# Editing a helical minibinder against a Rieske domain protein

Our target was a Rieske domain-containing protein from a Porphyromonadaceae bacterium.

Target sequence: MGVLPSCDNVNDERIPYAPVYITFATEAEWRLYGTPAASDVRRFIKSEKLPARFPYTAMSETGFGGVMLVCDAMGENRAFDLACPVEVSQQVRIYVPEGEINARCPVCGSTYDIMSGYGHPLSGPAQKDGYWLKTYHVSYTGRPLEYIVVTR

Starting binder, 64 residues: SRAARRVLRELREAAREGKDDARARRLILVLRMLLRRGPGSPRFLREAQRVIRETEAQLARKAQ

Co-folded model of the target and the binder:
Amino acid sequence: MGVLPSCDNVNDERIPYAPVYITFATEAEWRLYGTPAASDVRRFIKSEKLPARFPYTAMSETGFGGVMLVCDAMGENRAFDLACPVEVSQQVRIYVPEGEINARCPVCGSTYDIMSGYGHPLSGPAQKDGYWLKTYHVSYTGRPLEYIVVTR
Amino acid sequence: SRAARRVLRELREAAREGKDDARARRLILVLRMLLRRGPGSPRFLREAQRVIRETEAQLARKAQ
């Protein structure tokens, strides 16, 4: 995607507002549960207690459908809502099939570029209508017990 | 590209350590994607392809 950052024509408003707050208290916790290296992908769904044994707190919020945390090909951490922007359902969540690097909706089959395209739709209904994944923010805070924070 | 050089370095490290085969496989996929978009110099392309082949052979041996 060239100079246009996709924000002006990005139709990511289809995903309803939901709070996002996921903290990784230490570097060790980040390495265990986060995405420290390029190509890493993890899904965070508090209601499903995923990832297993991740220490969610009462303050934790995983967005509308959940959060997909990605370390992209440039080594930058990105966060996306798990809800497919075509289906717009908390239970219809994108995933990365074994042996692939793009996210896919299990219902409509749309695919999304999470490694270098910032959630850009690659195929299917999402591509046809210009529906990008909803993006959240990943910050290195420097605060005690908040080594990395994912927020809206 | 800087992304491809970074990913190649990470792939070499993952292969050397041999502790996370899934990550090595993902890095191979990412590197191939980057090479399709822009392979860089012929020397870099040959080196990247060599590391991919060697790592795939290593992974195949471990799977048996």

The site took in the target's strand residues S39 and D40 and its loop residues A37, A38, A73, M74, E98 to I101, M115 and S116. The structures and binding outcomes here were all computed, with no affinity measurements behind them.

At the start, the binder's first helix set A3 against target M74 and hydrogen-bonded through E10 to the backbone of target A38. Its second helix supplied R23, R26, L29, V30, M33, L34 and R37. Each variant was built on the best design so far, which we'll call the reference, and compared with it.

## L29F and R37G

If L29F and R37G were applied to the binder, predicted binding went down. L29 had rested on target G99, E100 and I101, while R37 had formed a salt bridge with target D113 and a hydrogen bond with S116. The variant could not be placed confidently. Phenylalanine adds bulk, and glycine removes the side chain and loosens helices, so either could have been responsible.

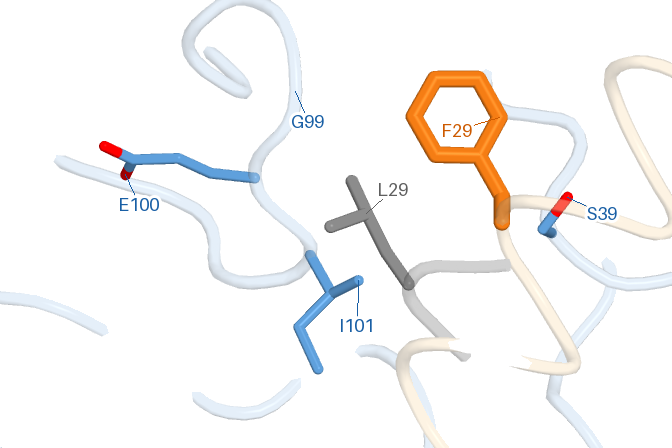
Binder edit L29F near target S39, G99, E100 and I101, with the old side chain gray, the new one orange and target residues blue. Each close-up shows one of several predicted models, with close polar atoms joined by dashes; the discussion ignores those that don't recur across predictions.

## E10W and R37Q

E10W and R37Q in the binder likely made a poorer binder than the reference. No dependable pose emerged. A large indole had replaced the glutamate bonded to target A38, and glutamine lacked arginine's charge for pairing with target D113.

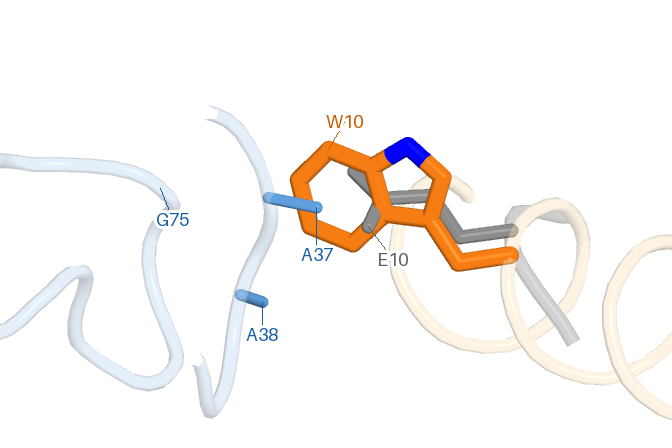
Binder edit E10W beside target A37, A38 and G75.

## E10A and R37Q

Assuming the binder acquired E10A and R37Q, the complex was expected to be less stable. Alanine could not keep the hydrogen bond to target A38, and the pose was again uncertain. Tryptophan's bulk thus seemed an incomplete explanation for the previous result, though both variants shared R37Q.

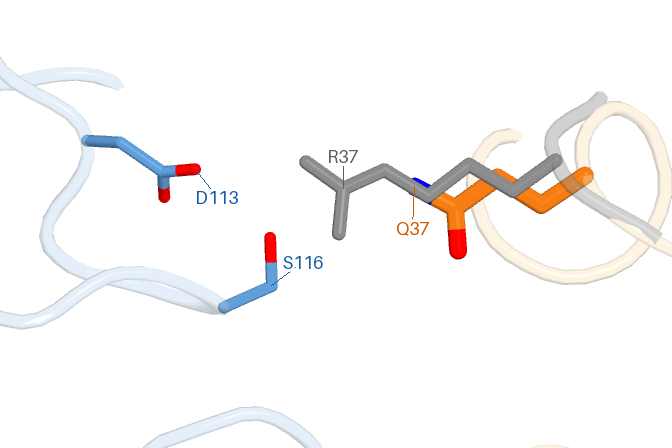
Binder edit R37Q with target D113 and S116.

## R26F

With R26F applied, modelled binding fell. The binder's R26 had donated a hydrogen bond to the backbone of target S39 and paired with target D40. Phenylalanine can do neither, which plausibly explains why no convincing pose appeared.

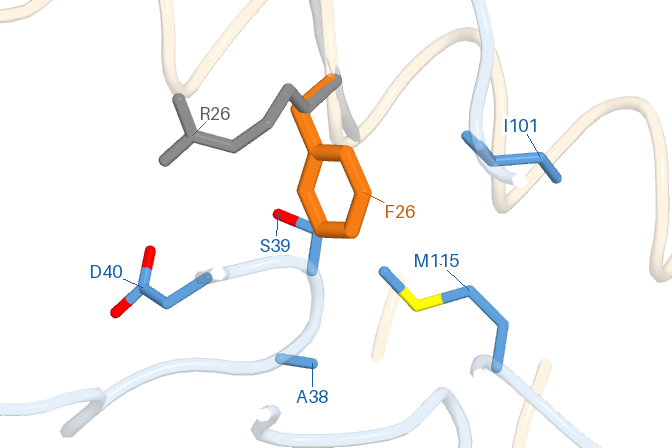
Binder edit R26F, laid onto the reference pose, among target A38, S39, D40, I101 and M115.

## A3F and R26Q

A3F with R26Q gave what was likely a weaker binder, its position unresolved. Glutamine is polar, but shorter than arginine and neutral, so the salt bridge to target D40 was unavailable. Phenylalanine may also have crowded target M74, where the binder's small A3 had sat.

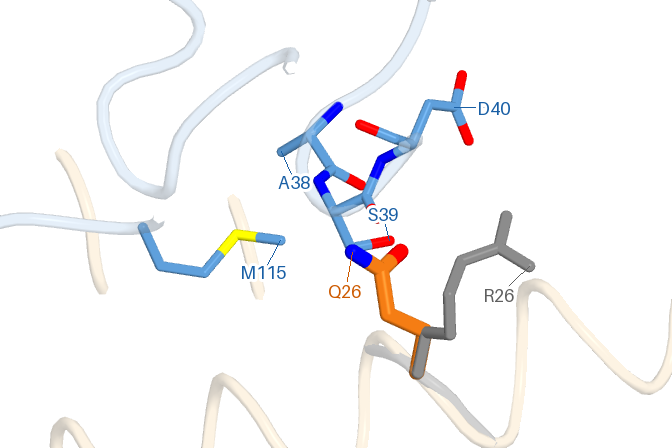
Binder edit R26Q, overlaid on the reference pose, near target A38, S39, D40 and M115.

## E10R

Once the binder acquired E10R, the predicted complex was less stable and had no reliable geometry. This lone edit swapped the hydrogen-bond acceptor facing target A38 for a long, positive donor. Perhaps that suited the little alanine patch poorly, especially on a helix already rich in arginine.

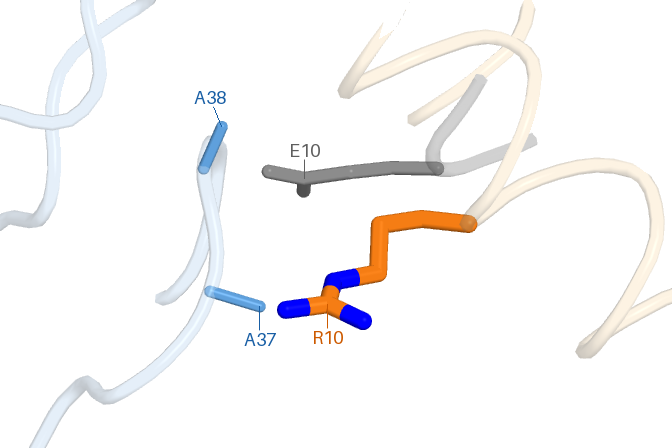
Binder edit E10R next to target A37 and A38.

## L27E

If we applied L27E, computed binding dropped. The binder's L27 had only grazed target A38 and S39, yet the variant found no trustworthy pose. Glutamate may have been costly to bury there, or may have disturbed the binder's own packing.

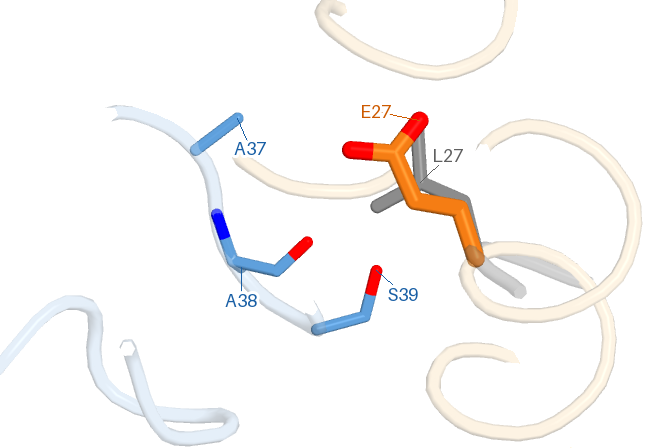
Binder edit L27E facing target A37, A38 and S39.

## E10M and L45E

E10M and L45E together likely left a poorer binder, with no settled placement. Methionine gave up the hydrogen bond to target A38. L45, on the binder's third helix, had no regular target contact, so any effect there was presumably indirect, perhaps through the fold.

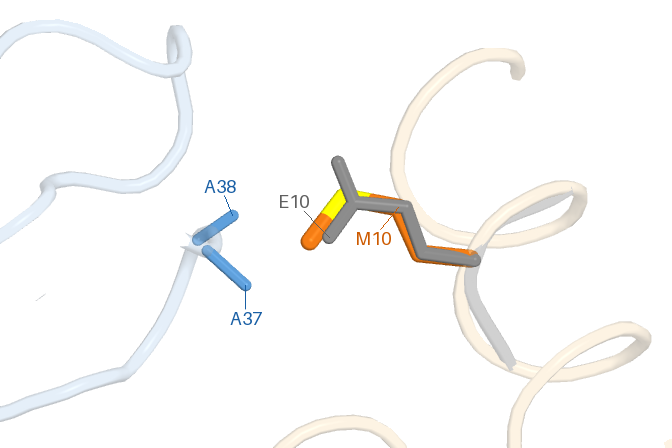
Binder edit E10M, laid onto the reference pose, by target A37 and A38.

## E10K and R37V

Given E10K and R37V, the complex was predicted to lose stability, and its arrangement was unclear. Lysine reversed the charge beside target A38, as arginine had. Valine, short and uncomfortable in helices, could not reproduce the polar links to target D113 and S116.

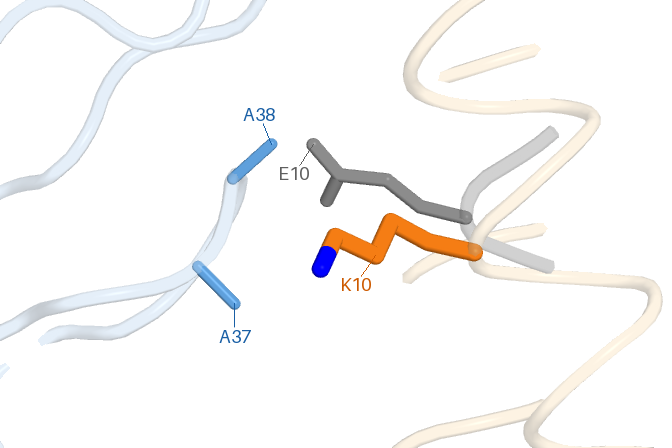
Binder edit E10K alongside target A37 and A38.

## R5Q and E10Q

When R5Q and E10Q were applied, predicted binding rose sharply, and this variant became the reference. Binder position 5 had no steady target contact before or after. Q10 merely brushed target A37 and A38, without the old hydrogen bond.

Now look at the second helix. The binder's R25 gained packing on target G99, and R26 on G99 and E100, while R37 lost its salt bridge to D113. The helix may have settled differently against that acidic loop, though we couldn't credit either edit alone.

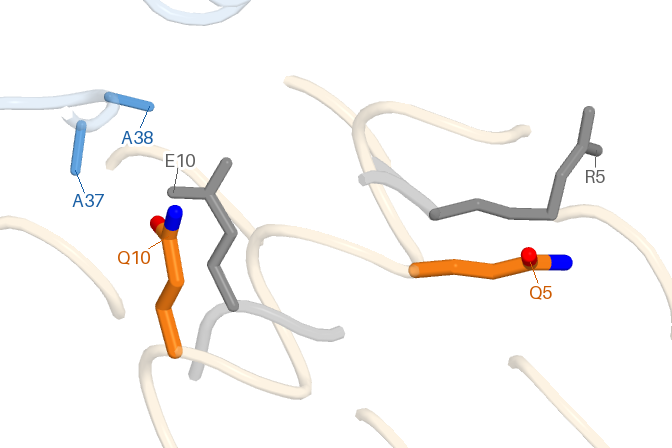
Binder edits E10Q and R5Q, with target A37 and A38.

## Q10M and M33F

Q10M and M33F likely made a far poorer binder than the new reference. The binder's M33 had by now been lying against target M115, and a rigid ring may have fitted badly there. Methionine at position 10, by target A37 and A38, remained a suspect too, since no credible pose separated the effects.

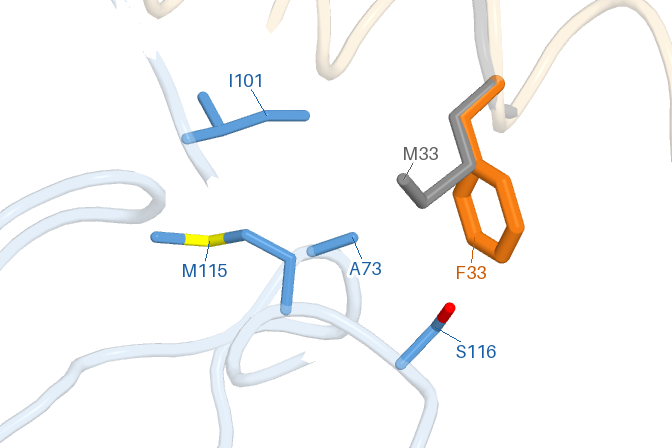
Binder edit M33F, overlaid on the reference pose, among target A73, I101, M115 and S116.

## G38S and E47A

Assuming the binder took G38S and E47A, the modelled complex was more stable, and both edits were carried forward. Neither the loop position 38 nor position 47 on the third helix held a target contact, before or after. The binder's V30 gained packing on target I101. A stiffer loop or steadier helix might have helped, but the contacts did not establish why.

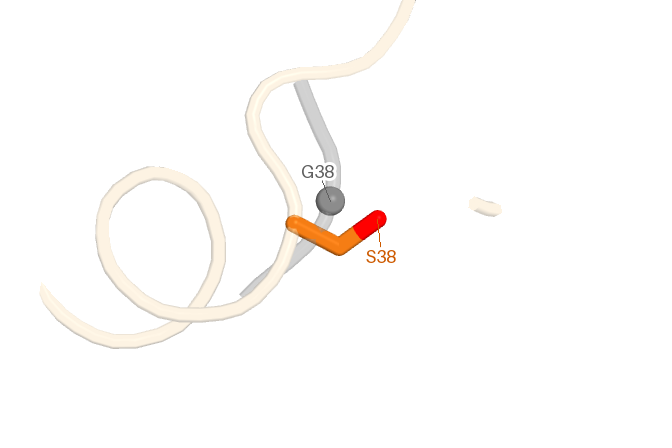
Binder edit G38S, with no target residue close enough to draw.

## M33L

If M33L was applied, predicted binding went up, giving us a new reference. Methionine had touched target M115 and S116, whereas leucine packed only on S116. Extra contact therefore wasn't the explanation. Leucine is compact, favors helices and has less flexibility to surrender on binding, which might also distinguish it from the bulkier phenylalanine.

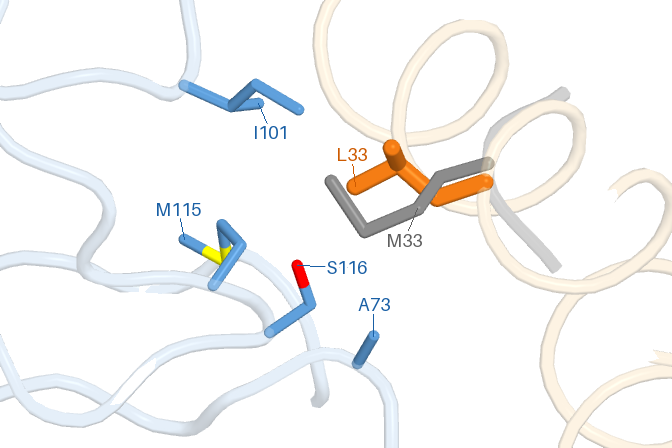
Binder edit M33L near target A73, I101, M115 and S116.

## V7I and V30W

V7I with V30W was likely a much weaker binder, and could not be positioned with confidence. The binder's V7 had only skimmed target A38 and A73, but V30 had nestled among S39, A73, I101 and M115. Tryptophan probably overfilled that space, although the isoleucine was never tested separately.

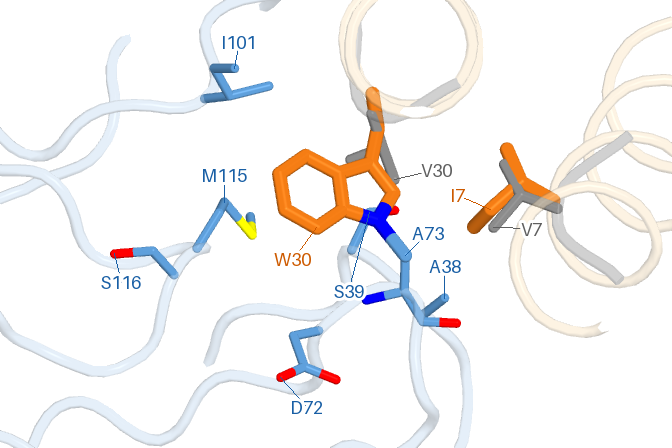
Binder edits V30W and V7I amid target A38, S39, D72, A73, I101, M115 and S116.

## Q10L and R37M

With Q10L and R37M acquired, the complex was expected to be more stable, and this became the reference. L10 packed on target A37, a natural nonpolar partner that glutamine had only brushed. Binder position 37 went from a faint touch on target S116 to no steady contact. Elsewhere, the binder's R23 gained a salt bridge to target D40, and L27 packed on S39.

Notice that earlier variants replacing R37 had fared worse. They carried other edits too, and were made while its salt bridge still existed, so context may have mattered.

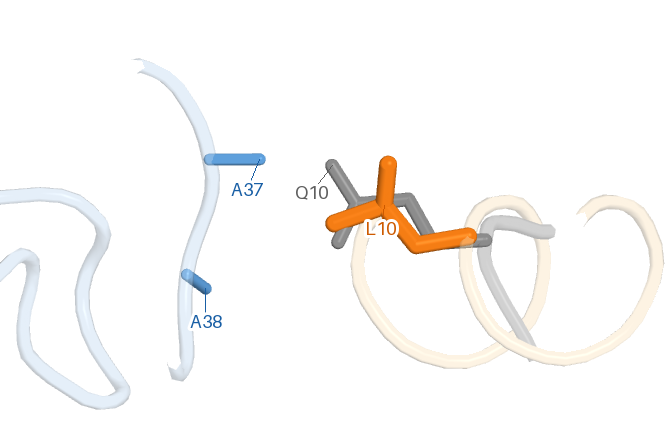
Binder edit Q10L against target A37 and A38.

## L10E and L29Y

Applying L10E and L29Y sent computed binding steeply down and left the pose undetermined. Glutamate put a charge back where leucine had packed on target A37. Tyrosine enlarged the side chain lying on target E100 and I101. Both aromatics tried at binder position 29 thus accompanied losses, suggesting limited room, though neither came alone.

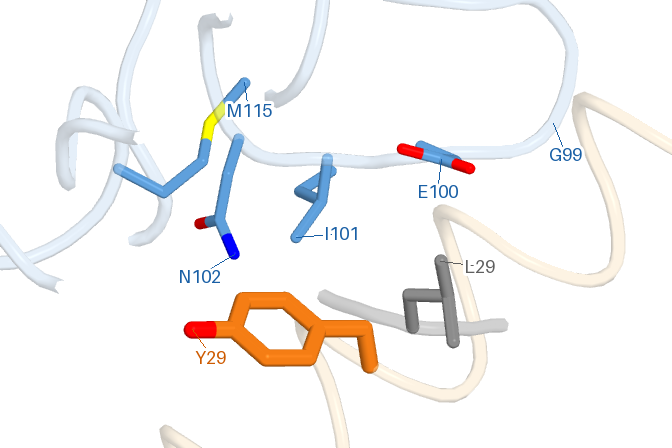
Binder edit L29Y by target G99, E100, I101, N102 and M115.

## A22L and R23Y

A22L and R23Y likely produced a far poorer binder, without a dependable pose. The binder's A22 had sat against target E98, where leucine may have been too large. Tyrosine could not replace R23's salt bridge to target D40.

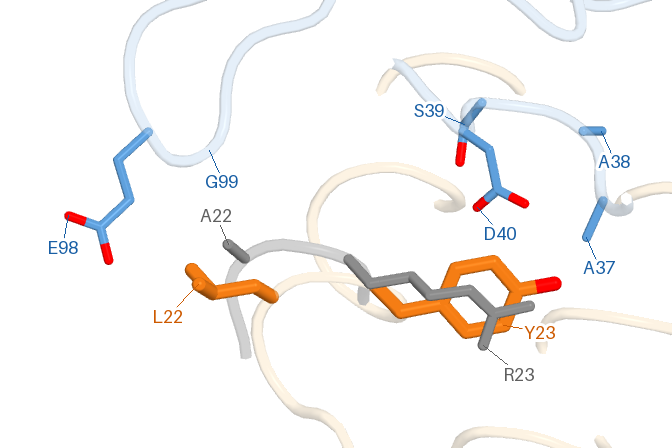
Binder edits R23Y and A22L with target A37, A38, S39, D40, E98 and G99.

## A3S and R26K

Assuming A3S and R26K, the predicted complex was less stable. S3 still touched target M74. K26 kept the hydrogen bond to target S39 and the packing on G99, E100 and I101, and also packed on S39.

The larger changes lay elsewhere. The binder's L34 and M37 gained contact with target M74, but R23 lost its salt bridge to D40, and L27 and V30 lost their packing on S39. One or both edits may have tilted the binder toward M74.

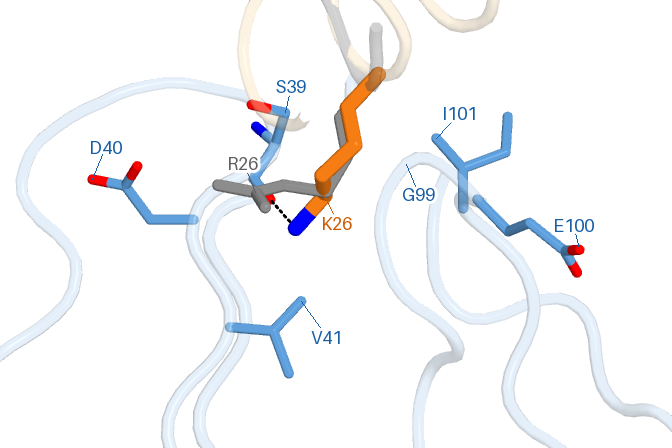
Binder edit R26K among target S39, D40, V41, G99, E100 and I101.

## The resulting design

The best design was the variant that introduced Q10L and R37M. Relative to the start it carried R5Q, E10L, M33L, R37M, G38S and E47A, and it was predicted to bind far better, with a confidently modelled interface.

Final sequence: SRAAQRVLRLLREAAREGKDDARARRLILVLRLLLRMSPGSPRFLRAAQRVIRETEAQLARKAQ

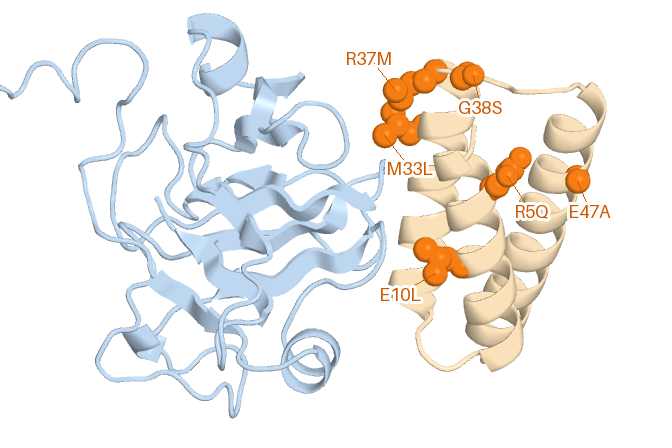
The final complex, with the target pale blue, the binder pale orange and side chains differing from the start as orange spheres.

## What this target wanted

The predictions favored an interface carried by the binder's second helix. Arginine at 23 paired with target D40, while arginine at 26 bonded to the S39 backbone and lay along G99 to I101, with R25 also on G99. Around them, modest nonpolar side chains did well: A22 on target E98, L27 on S39, L29 on E100 and I101, V30 among S39, A73 and M115, and L34 on A73. Leucine was preferred to methionine at 33. On the first helix, the favored design had alanine at 3 against target M74 and leucine at 10 against A37.

The predictions discouraged replacing R26, even with lysine, and putting glutamate at 27 or a positive charge at 10. Aromatics at binder positions 3, 10, 23, 26, 29, 30 and 33 all accompanied predicted losses, although only the one at 26 was tested alone.